# An antibody Fv against a helix and its adjoining loops in a DUF1488 protein

The surface covered by this antibody Fv consisted of a helix, the loop that follows it and two smaller patches nearby, on a DUF1488 domain-containing protein from Cupriavidus. It mixed hydrophobic side chains with polar groups available for hydrogen bonding.

Target sequence: MPKSFSIHSPQPSDDGEQVYFTIEANGAKSRGHISRSALDELAGGHIGDLGEVFDKHRDQIKEAAHLKWLVNPSLDPIVLSSDDF

Starting design: VH: EVQLVQSGAEVKKPGASVKVSCKASGYTFNDSPMHWVRQAPGQGLEWIGGIDPNSGETKYRQKFQGRVTMTADTSTSTVYMELSSLRSEDTAVYYCARLGVVKIGPGKPSLRPVWGQGTLVTVSS VL: DVQVTQSPSSLSASVGDRVTITCRSSQSLLSGNGQTFLSWYLHKPGKAPQLLIYEASNRASGVPDRFSGSGSGTDFTLTISSLQPEDFATYYCMQNKTTPLTFGQGTKVEIK

Modelled complex:
């Protein structure tokens, strides 16, 4: 059985201001994105490759997305900013 | 018809624990988070926390962290809330609830909010 | 934490009156996807709370047309256009944008 909540398939945006990702909750897919500023905070202010920062901090990003889902499971997309960390 | 049916009233002494159950029927139990809210006499509504019943992941209001445990049993479609180290200010009606409209996938009807009937927990010496 | 504050704490009204209750949030309840996460509940002693309005202005299923919600950002209003005998209750706003979920202190609507 798939896990109840997972994120995958990070895709940095063309303008470099966010990373899109896929959310799976109980087999249903929805969308998420996380801002560059949130990724900068996770990385401690010295960001290079957005995809690498995403992958390094995937568990924190998943937990933030999961919390938004817990409160509002109908959100699509789930949008993460620096306020969510 | 979706229903949340809670266990009966409890009387406890300070320092004890209480475990309240909330059984769901109707829609698939695992499709939505479940929340617990209480109301003390003469007070407003207070959120305690919530659980993803499929994964078992929880979030608690900070004041309850360390005293509350929420669990789910998917085989019986039941969520539990256990509150330990009870004090007189924990006297309240405790509700389980699906708080929002839940979309469960393309072509499937949305799940509407629903509340249990409430469970009175009385903590007295 | 996001605080929500209701006004008034109580009011007295007659059947047929227009009733207005306000809710102010300490932070914007507008989410990044454009939704506003403010709900209104009705609560009577001995009964479970009943959702009236979700996302600031959407009437929940089965809720009569006399109930309406409005507002944006931080300032919200619940309006009952013509108060009925069954509407005497305590009303709560709740924010569900972020945890902890928080309720206003309540507004008790009493018969005059």

In the starting model, the heavy chain covered target H66, L67, W69 and L70 on the helix and reached S4, N26, P73 and S74. The light chain met target V71 and the loop from N72 to P77. Binder residues are labelled heavy or light and numbered sequentially along each chain, not by an antibody scheme.

All structures were computed, and the effect of each replacement was inferred from the predicted interface rather than measured. Each round modified the working design, meaning the best variant up to that point, and was judged against it.

## Round 1: light T99→F

Light T99, in CDR-L3, grazed target L67 and V71. Replacing it with phenylalanine was predicted to impair binding, and the variant could not be placed reliably on the target. There may have been too little room for an aromatic ring beside the helix.

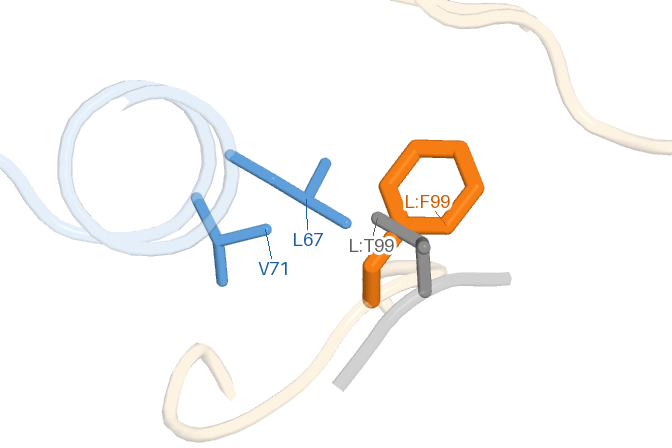
Light T99→F beside target L67 and V71, with the old side chain in gray, the new one in orange and target residues in blue. Throughout, dashed lines are the polar contacts of just the one model drawn; the description keeps to bonds found in a majority of the models.

## Round 2: heavy D52→S and E57→S

Two acidic CDR-H2 residues became serines. Heavy D52 had hydrogen-bonded to target S4 and H66 and rested against H66 and W69. Heavy E57 had formed a salt bridge with target K62, while touching and hydrogen-bonding to H66.

The pair was predicted to be strongly deleterious, and no dependable pose emerged. Serine may have been too short to maintain these contacts, although the cost could not be assigned to either position.

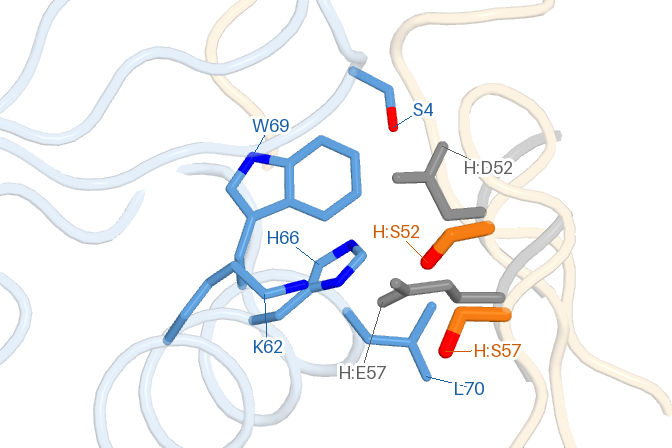
Heavy D52→S and E57→S laid onto the earlier pose, with target S4, K62, H66, W69 and L70.

## Round 3: heavy E57→L

Leucine replaced heavy E57, the partner of target K62 and H66. This was predicted to improve binding greatly, and the variant became the working design.

Leucine lay against target H66 without the salt bridge or hydrogen bond, and heavy D52 stopped packing against that histidine. A nonpolar side chain probably suited this site because it could cover the helix without the cost of stripping water from a charge. An exposed salt bridge often repays little of that cost.

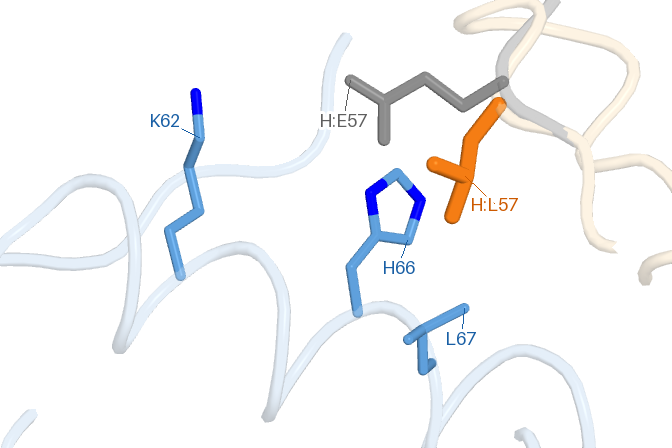
Heavy E57→L with target K62, H66 and L67.

## Round 4: heavy P33→W

Heavy P33, in CDR-H1, nestled against target W69, L70 and P73. Tryptophan in its place was predicted to impair binding severely and left the arrangement of the complex uncertain. The large indole probably could not fit where the compact proline ring had sat.

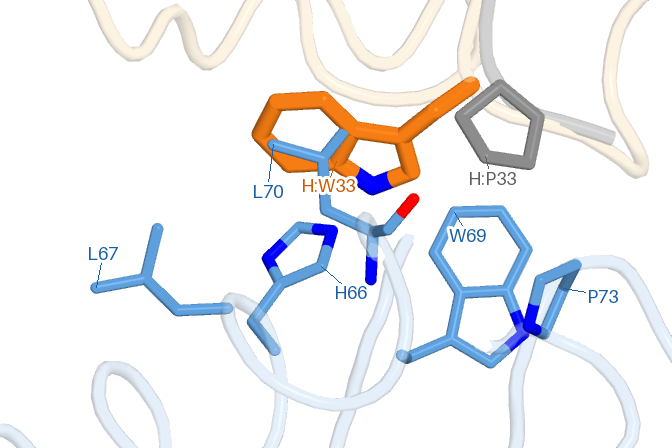
Heavy P33→W laid onto the earlier pose, near target W69, L70 and P73.

## Round 5: heavy P33→M

Flexible methionine replaced the same proline, next to target W69, L70 and P73. The predicted effect was strongly deleterious.

The pose shifted, and methionine met target L67 instead. Hydrogen bonds from heavy H35 to the target L70 backbone and from heavy D52 to target H66 disappeared, while the heavy N30 backbone switched from target N26 to K3. Hydrophobic character alone apparently could not substitute for the shape of proline.

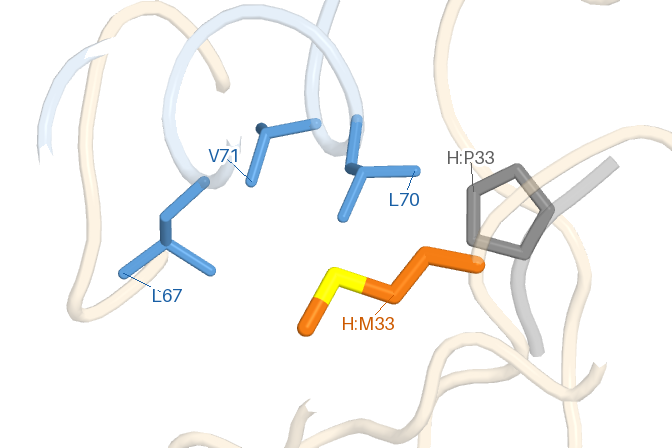
Heavy P33→M with target L67, L70 and V71, the old binder laid onto the new pose.

## Round 6: light L101→F

Light L101, a CDR-L3 residue resting on target V71, became phenylalanine. Binding was predicted to be greatly impaired.

The ring still touched target V71. Elsewhere, heavy N54 lost its hydrogen bond to target N26, the heavy D31 backbone gained one, and some new packing appeared. These contacts did not explain so large a penalty, though the ring may have crowded its surroundings.

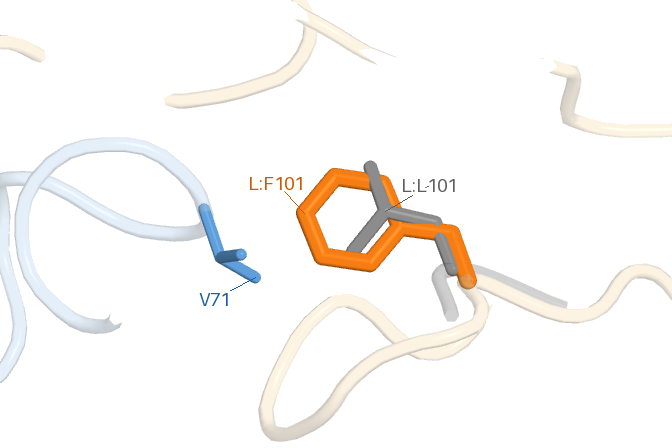
Light L101→F with target V71, the old binder laid onto the new pose.

## Round 7: heavy L57→T and V101→N

Threonine replaced heavy L57, which lay against target H66, and asparagine replaced heavy V101 in CDR-H3, whose backbone hydrogen-bonded to target S74. Together they were predicted to be deleterious.

Threonine kept contact with target H66, but asparagine only brushed P73 and S74, without the backbone bond. Either the reduced nonpolar cover on the helix or the lost bond could have been responsible.

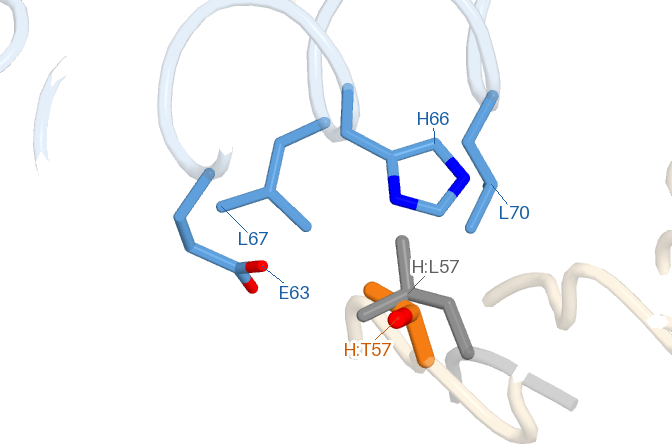
Heavy L57→T with target E63, H66, L67 and L70.

## Round 8: heavy L57→E and light Q35→F

Heavy L57, beside target H66, reverted to glutamate, while light Q35 in CDR-L1, in marginal contact with target L75, became phenylalanine. The combination was predicted to impair binding severely.

The pose moved. Glutamate still touched target H66, and phenylalanine found no consistent partner. The result agreed with the preference for leucine in round 3, although the light-chain replacement may also have contributed.

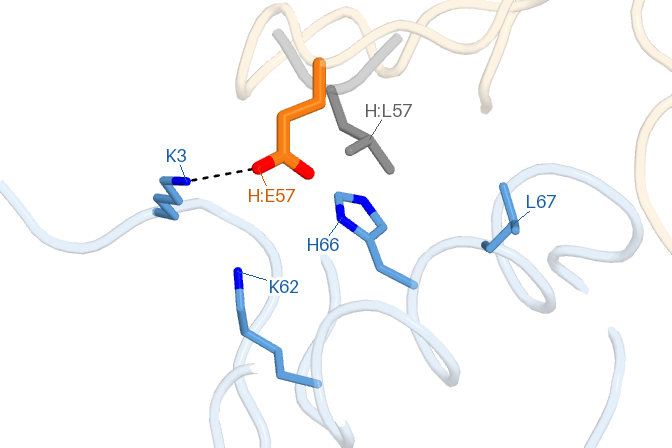
Heavy L57→E with target K3, K62, H66 and L67.

## Round 9: heavy K59→R

Heavy K59, in CDR-H2, lay along target L67. Its replacement by arginine, which retained the positive charge, was predicted to be deleterious.

Arginine also met target L67, and heavy L57 gained contact with that residue, so the contacts offered no clear explanation. The broad guanidinium group may have been harder to accommodate than the slender tip of lysine.

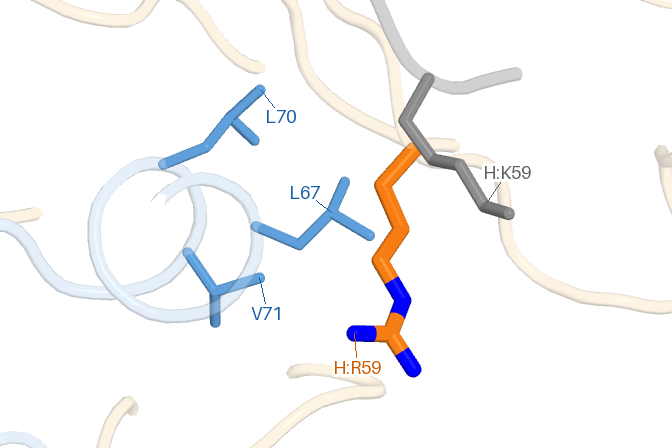
Heavy K59→R with target L67, L70 and V71.

## Round 10: heavy P33→Y

Tyrosine took the place of heavy P33, the neighbor of target W69, L70 and P73. A severe impairment of binding was predicted, with no trustworthy pose. Taken with tryptophan and methionine, this suggested a need for proline's small size, its backbone constraint, or both.

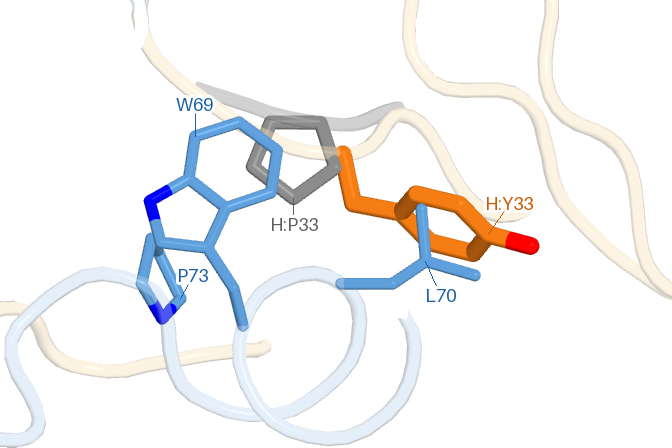
Heavy P33→Y laid onto the earlier pose, with target W69, L70 and P73.

## Round 11: heavy L57→T and light G32→W

Heavy L57, on target H66, became threonine, and light G32 in CDR-L1, which just reached target V79, became tryptophan. This pairing was predicted to be strongly deleterious.

Threonine stayed on target H66, and tryptophan spread over target H33, P77 and V79, but light N33 lost its hydrogen bond to the P77 backbone. The added surface apparently did not offset a disturbed CDR-L1, the loss of leucine, or both.

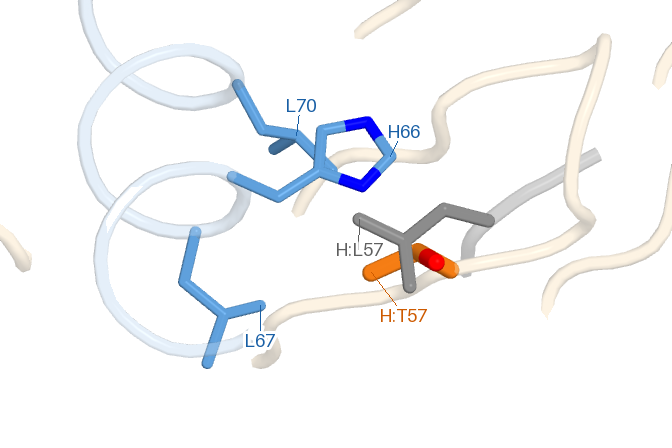
Heavy L57→T with target H66, L67 and L70.

## Round 12: heavy P33→W and V101→N

Tryptophan replaced heavy P33, which touched target W69, L70 and P73, and asparagine replaced heavy V101, whose backbone bonded to target S74. The two were predicted to impair binding greatly, and no reliable complex was obtained. Tryptophan alone had done likewise in round 4, so it was probably sufficient to explain the result.

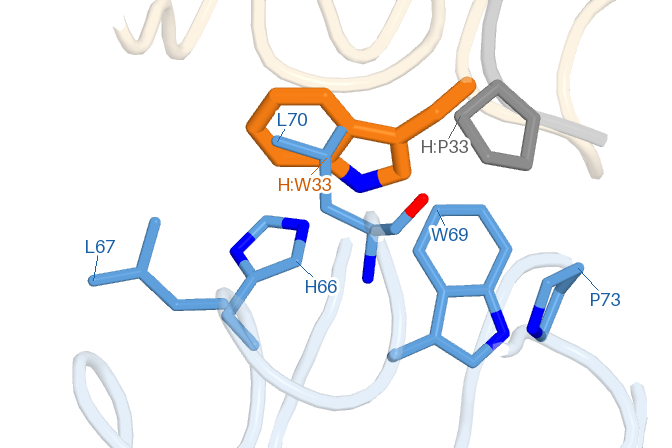
Heavy P33→W laid onto the earlier pose, among target H66, L67, W69, L70 and P73.

## Round 13: heavy D52→T and L57→S

Heavy D52 hydrogen-bonded to target H66 and touched W69, while heavy L57 covered H66. Changing them to threonine and serine, respectively, was predicted to be strongly deleterious and left the pose unresolved. As in round 2, small hydroxyl side chains at both positions seemed unable to hold this part of the helix.

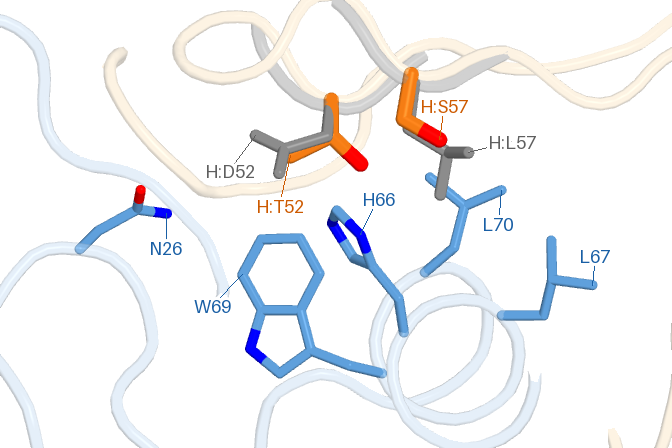
Heavy D52→T and L57→S laid onto the earlier pose, with target N26, H66, L67, W69 and L70.

## Round 14: light T99→G

Light T99, by now in slight contact with target V71 alone, was reduced to glycine. The replacement was predicted to be beneficial and joined heavy L57 in the working design.

Glycine itself only skimmed target V71. However, heavy H35 gained contact with V71, heavy L57 reached target L67, and the heavy D31 backbone bonded to target N26. Light N33 lost its hydrogen bond to target P77, and light N96 its side-chain bond to target N72. Less bulk or greater backbone freedom may have let the Fv settle against the helix, consistent with the penalty for phenylalanine here.

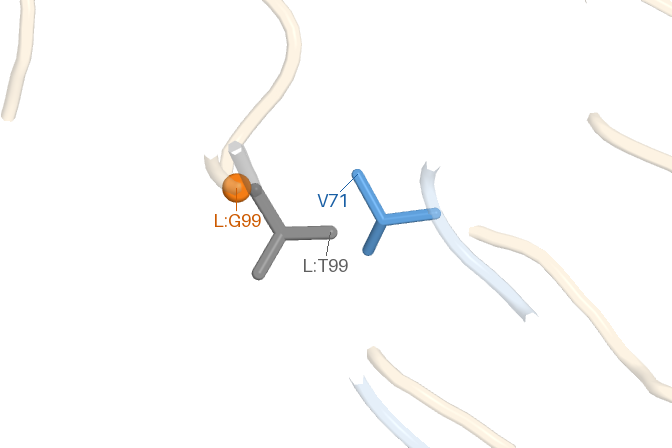
Light T99→G with target V71, the old binder laid onto the new pose.

## Round 15: heavy G105→A and light F37→Y

Alanine replaced heavy G105 in CDR-H3, at the fringe of target G27 and A28. Tyrosine replaced light F37 in CDR-L1, which covered target N72, S74 and L75. The predicted effect was neutral, and the working design was retained.

Alanine grazed target N26. Tyrosine kept the target L75 contact and hydrogen-bonded to the D76 backbone, perhaps balancing its reduced packing.

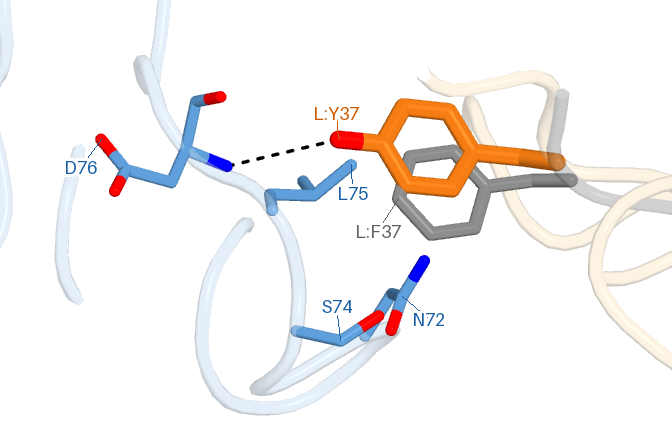
Light F37→Y with target N72, S74, L75 and D76.

## Round 16: heavy N54→H and L57→F

Heavy N54, in CDR-H2, touched target K3 and hydrogen-bonded to its backbone and to N26. It became histidine, while heavy L57, now spanning target H66, L67 and L70, became phenylalanine. The pair was predicted to impair binding.

In a shifted pose, histidine lay against target N26 without those bonds, and phenylalanine met target E63, H66 and L67. Heavy H35 lost its packing with target V71, as did heavy V102 with P73. Either larger side chain might have displaced the Fv.

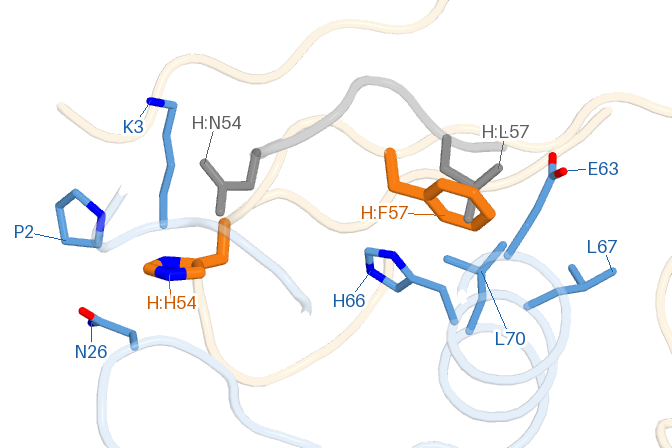
Heavy L57→F and N54→H with target K3, N26, E63, H66, L67 and L70.

## Round 17: heavy N54→G and light L101→I

Glycine replaced heavy N54, the hydrogen-bonding partner of target K3 and N26, and isoleucine replaced light L101 on target V71. This combination was predicted to improve binding, and both replacements were kept.

Glycine made only glancing contact with target S4, isoleucine remained on V71, and light N96 gained packing against target N72. The asparagine's bonds thus appeared dispensable in this setting. A more relaxed CDR-H2 turn or a better aliphatic fit could have helped, but neither replacement was tested alone.

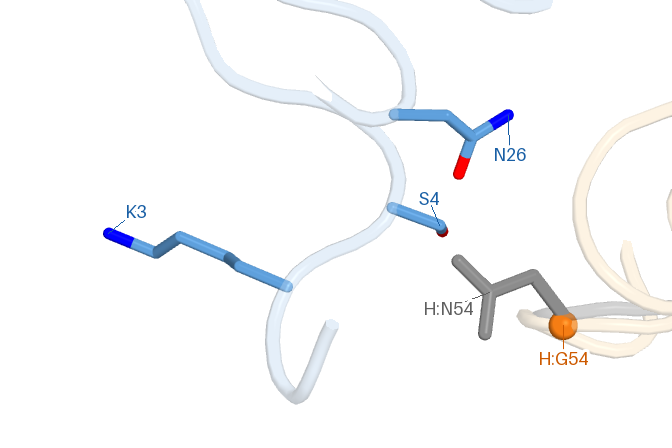
Heavy N54→G with target K3, S4 and N26.

## What the predictions favored

The best design came from round 17 and carried heavy N54→G and E57→L with light T99→G and L101→I. Its interface was modelled with confidence, and it was predicted to bind far better than the starting design.

Final design: VH: EVQLVQSGAEVKKPGASVKVSCKASGYTFNDSPMHWVRQAPGQGLEWIGGIDPGSGLTKYRQKFQGRVTMTADTSTSTVYMELSSLRSEDTAVYYCARLGVVKIGPGKPSLRPVWGQGTLVTVSS VL: DVQVTQSPSSLSASVGDRVTITCRSSQSLLSGNGQTFLSWYLHKPGKAPQLLIYEASNRASGVPDRFSGSGSGTDFTLTISSLQPEDFATYYCMQNKTGPITFGQGTKVEIK

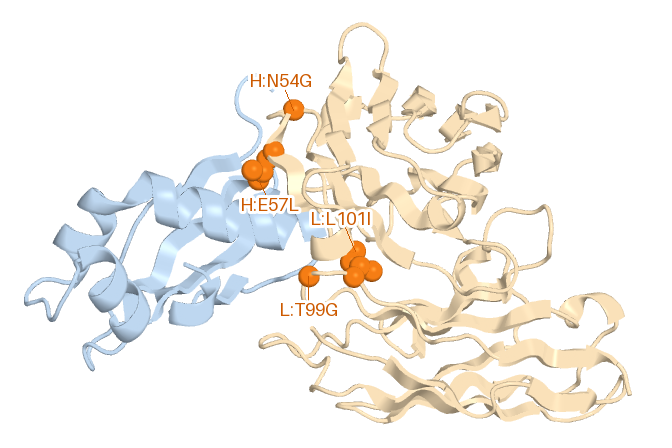
The whole final complex, with the target in pale blue, the binder in pale orange and side chains that differ from the start as orange spheres.

The predictions favored close-fitting nonpolar cover for the target helix: proline at heavy 33 against W69, L70 and the adjoining P73, leucine at heavy 57 across H66, L67 and L70, and an aliphatic residue at light 101 on V71. Lysine was preferred to arginine at heavy 59, beside target L67.

Polar contacts framed this core. Heavy D52 bonded to target H66 and heavy H35 to the L70 backbone, while the backbones of heavy D31, heavy V101 and light N96 engaged target N26, S74 and N72, respectively. An aromatic ring at light 37 covered target L75. None of these binder positions was varied alone, so their importance rested mainly on the modelled structure.

At the margins, the predictions favored glycine at light 99 and accepted it at heavy 54 alongside light I101. They argued against larger residues at heavy 33, glutamate at heavy 57, small hydroxyl residues at heavy 52 and 57 together, and phenylalanine at light 99 or 101.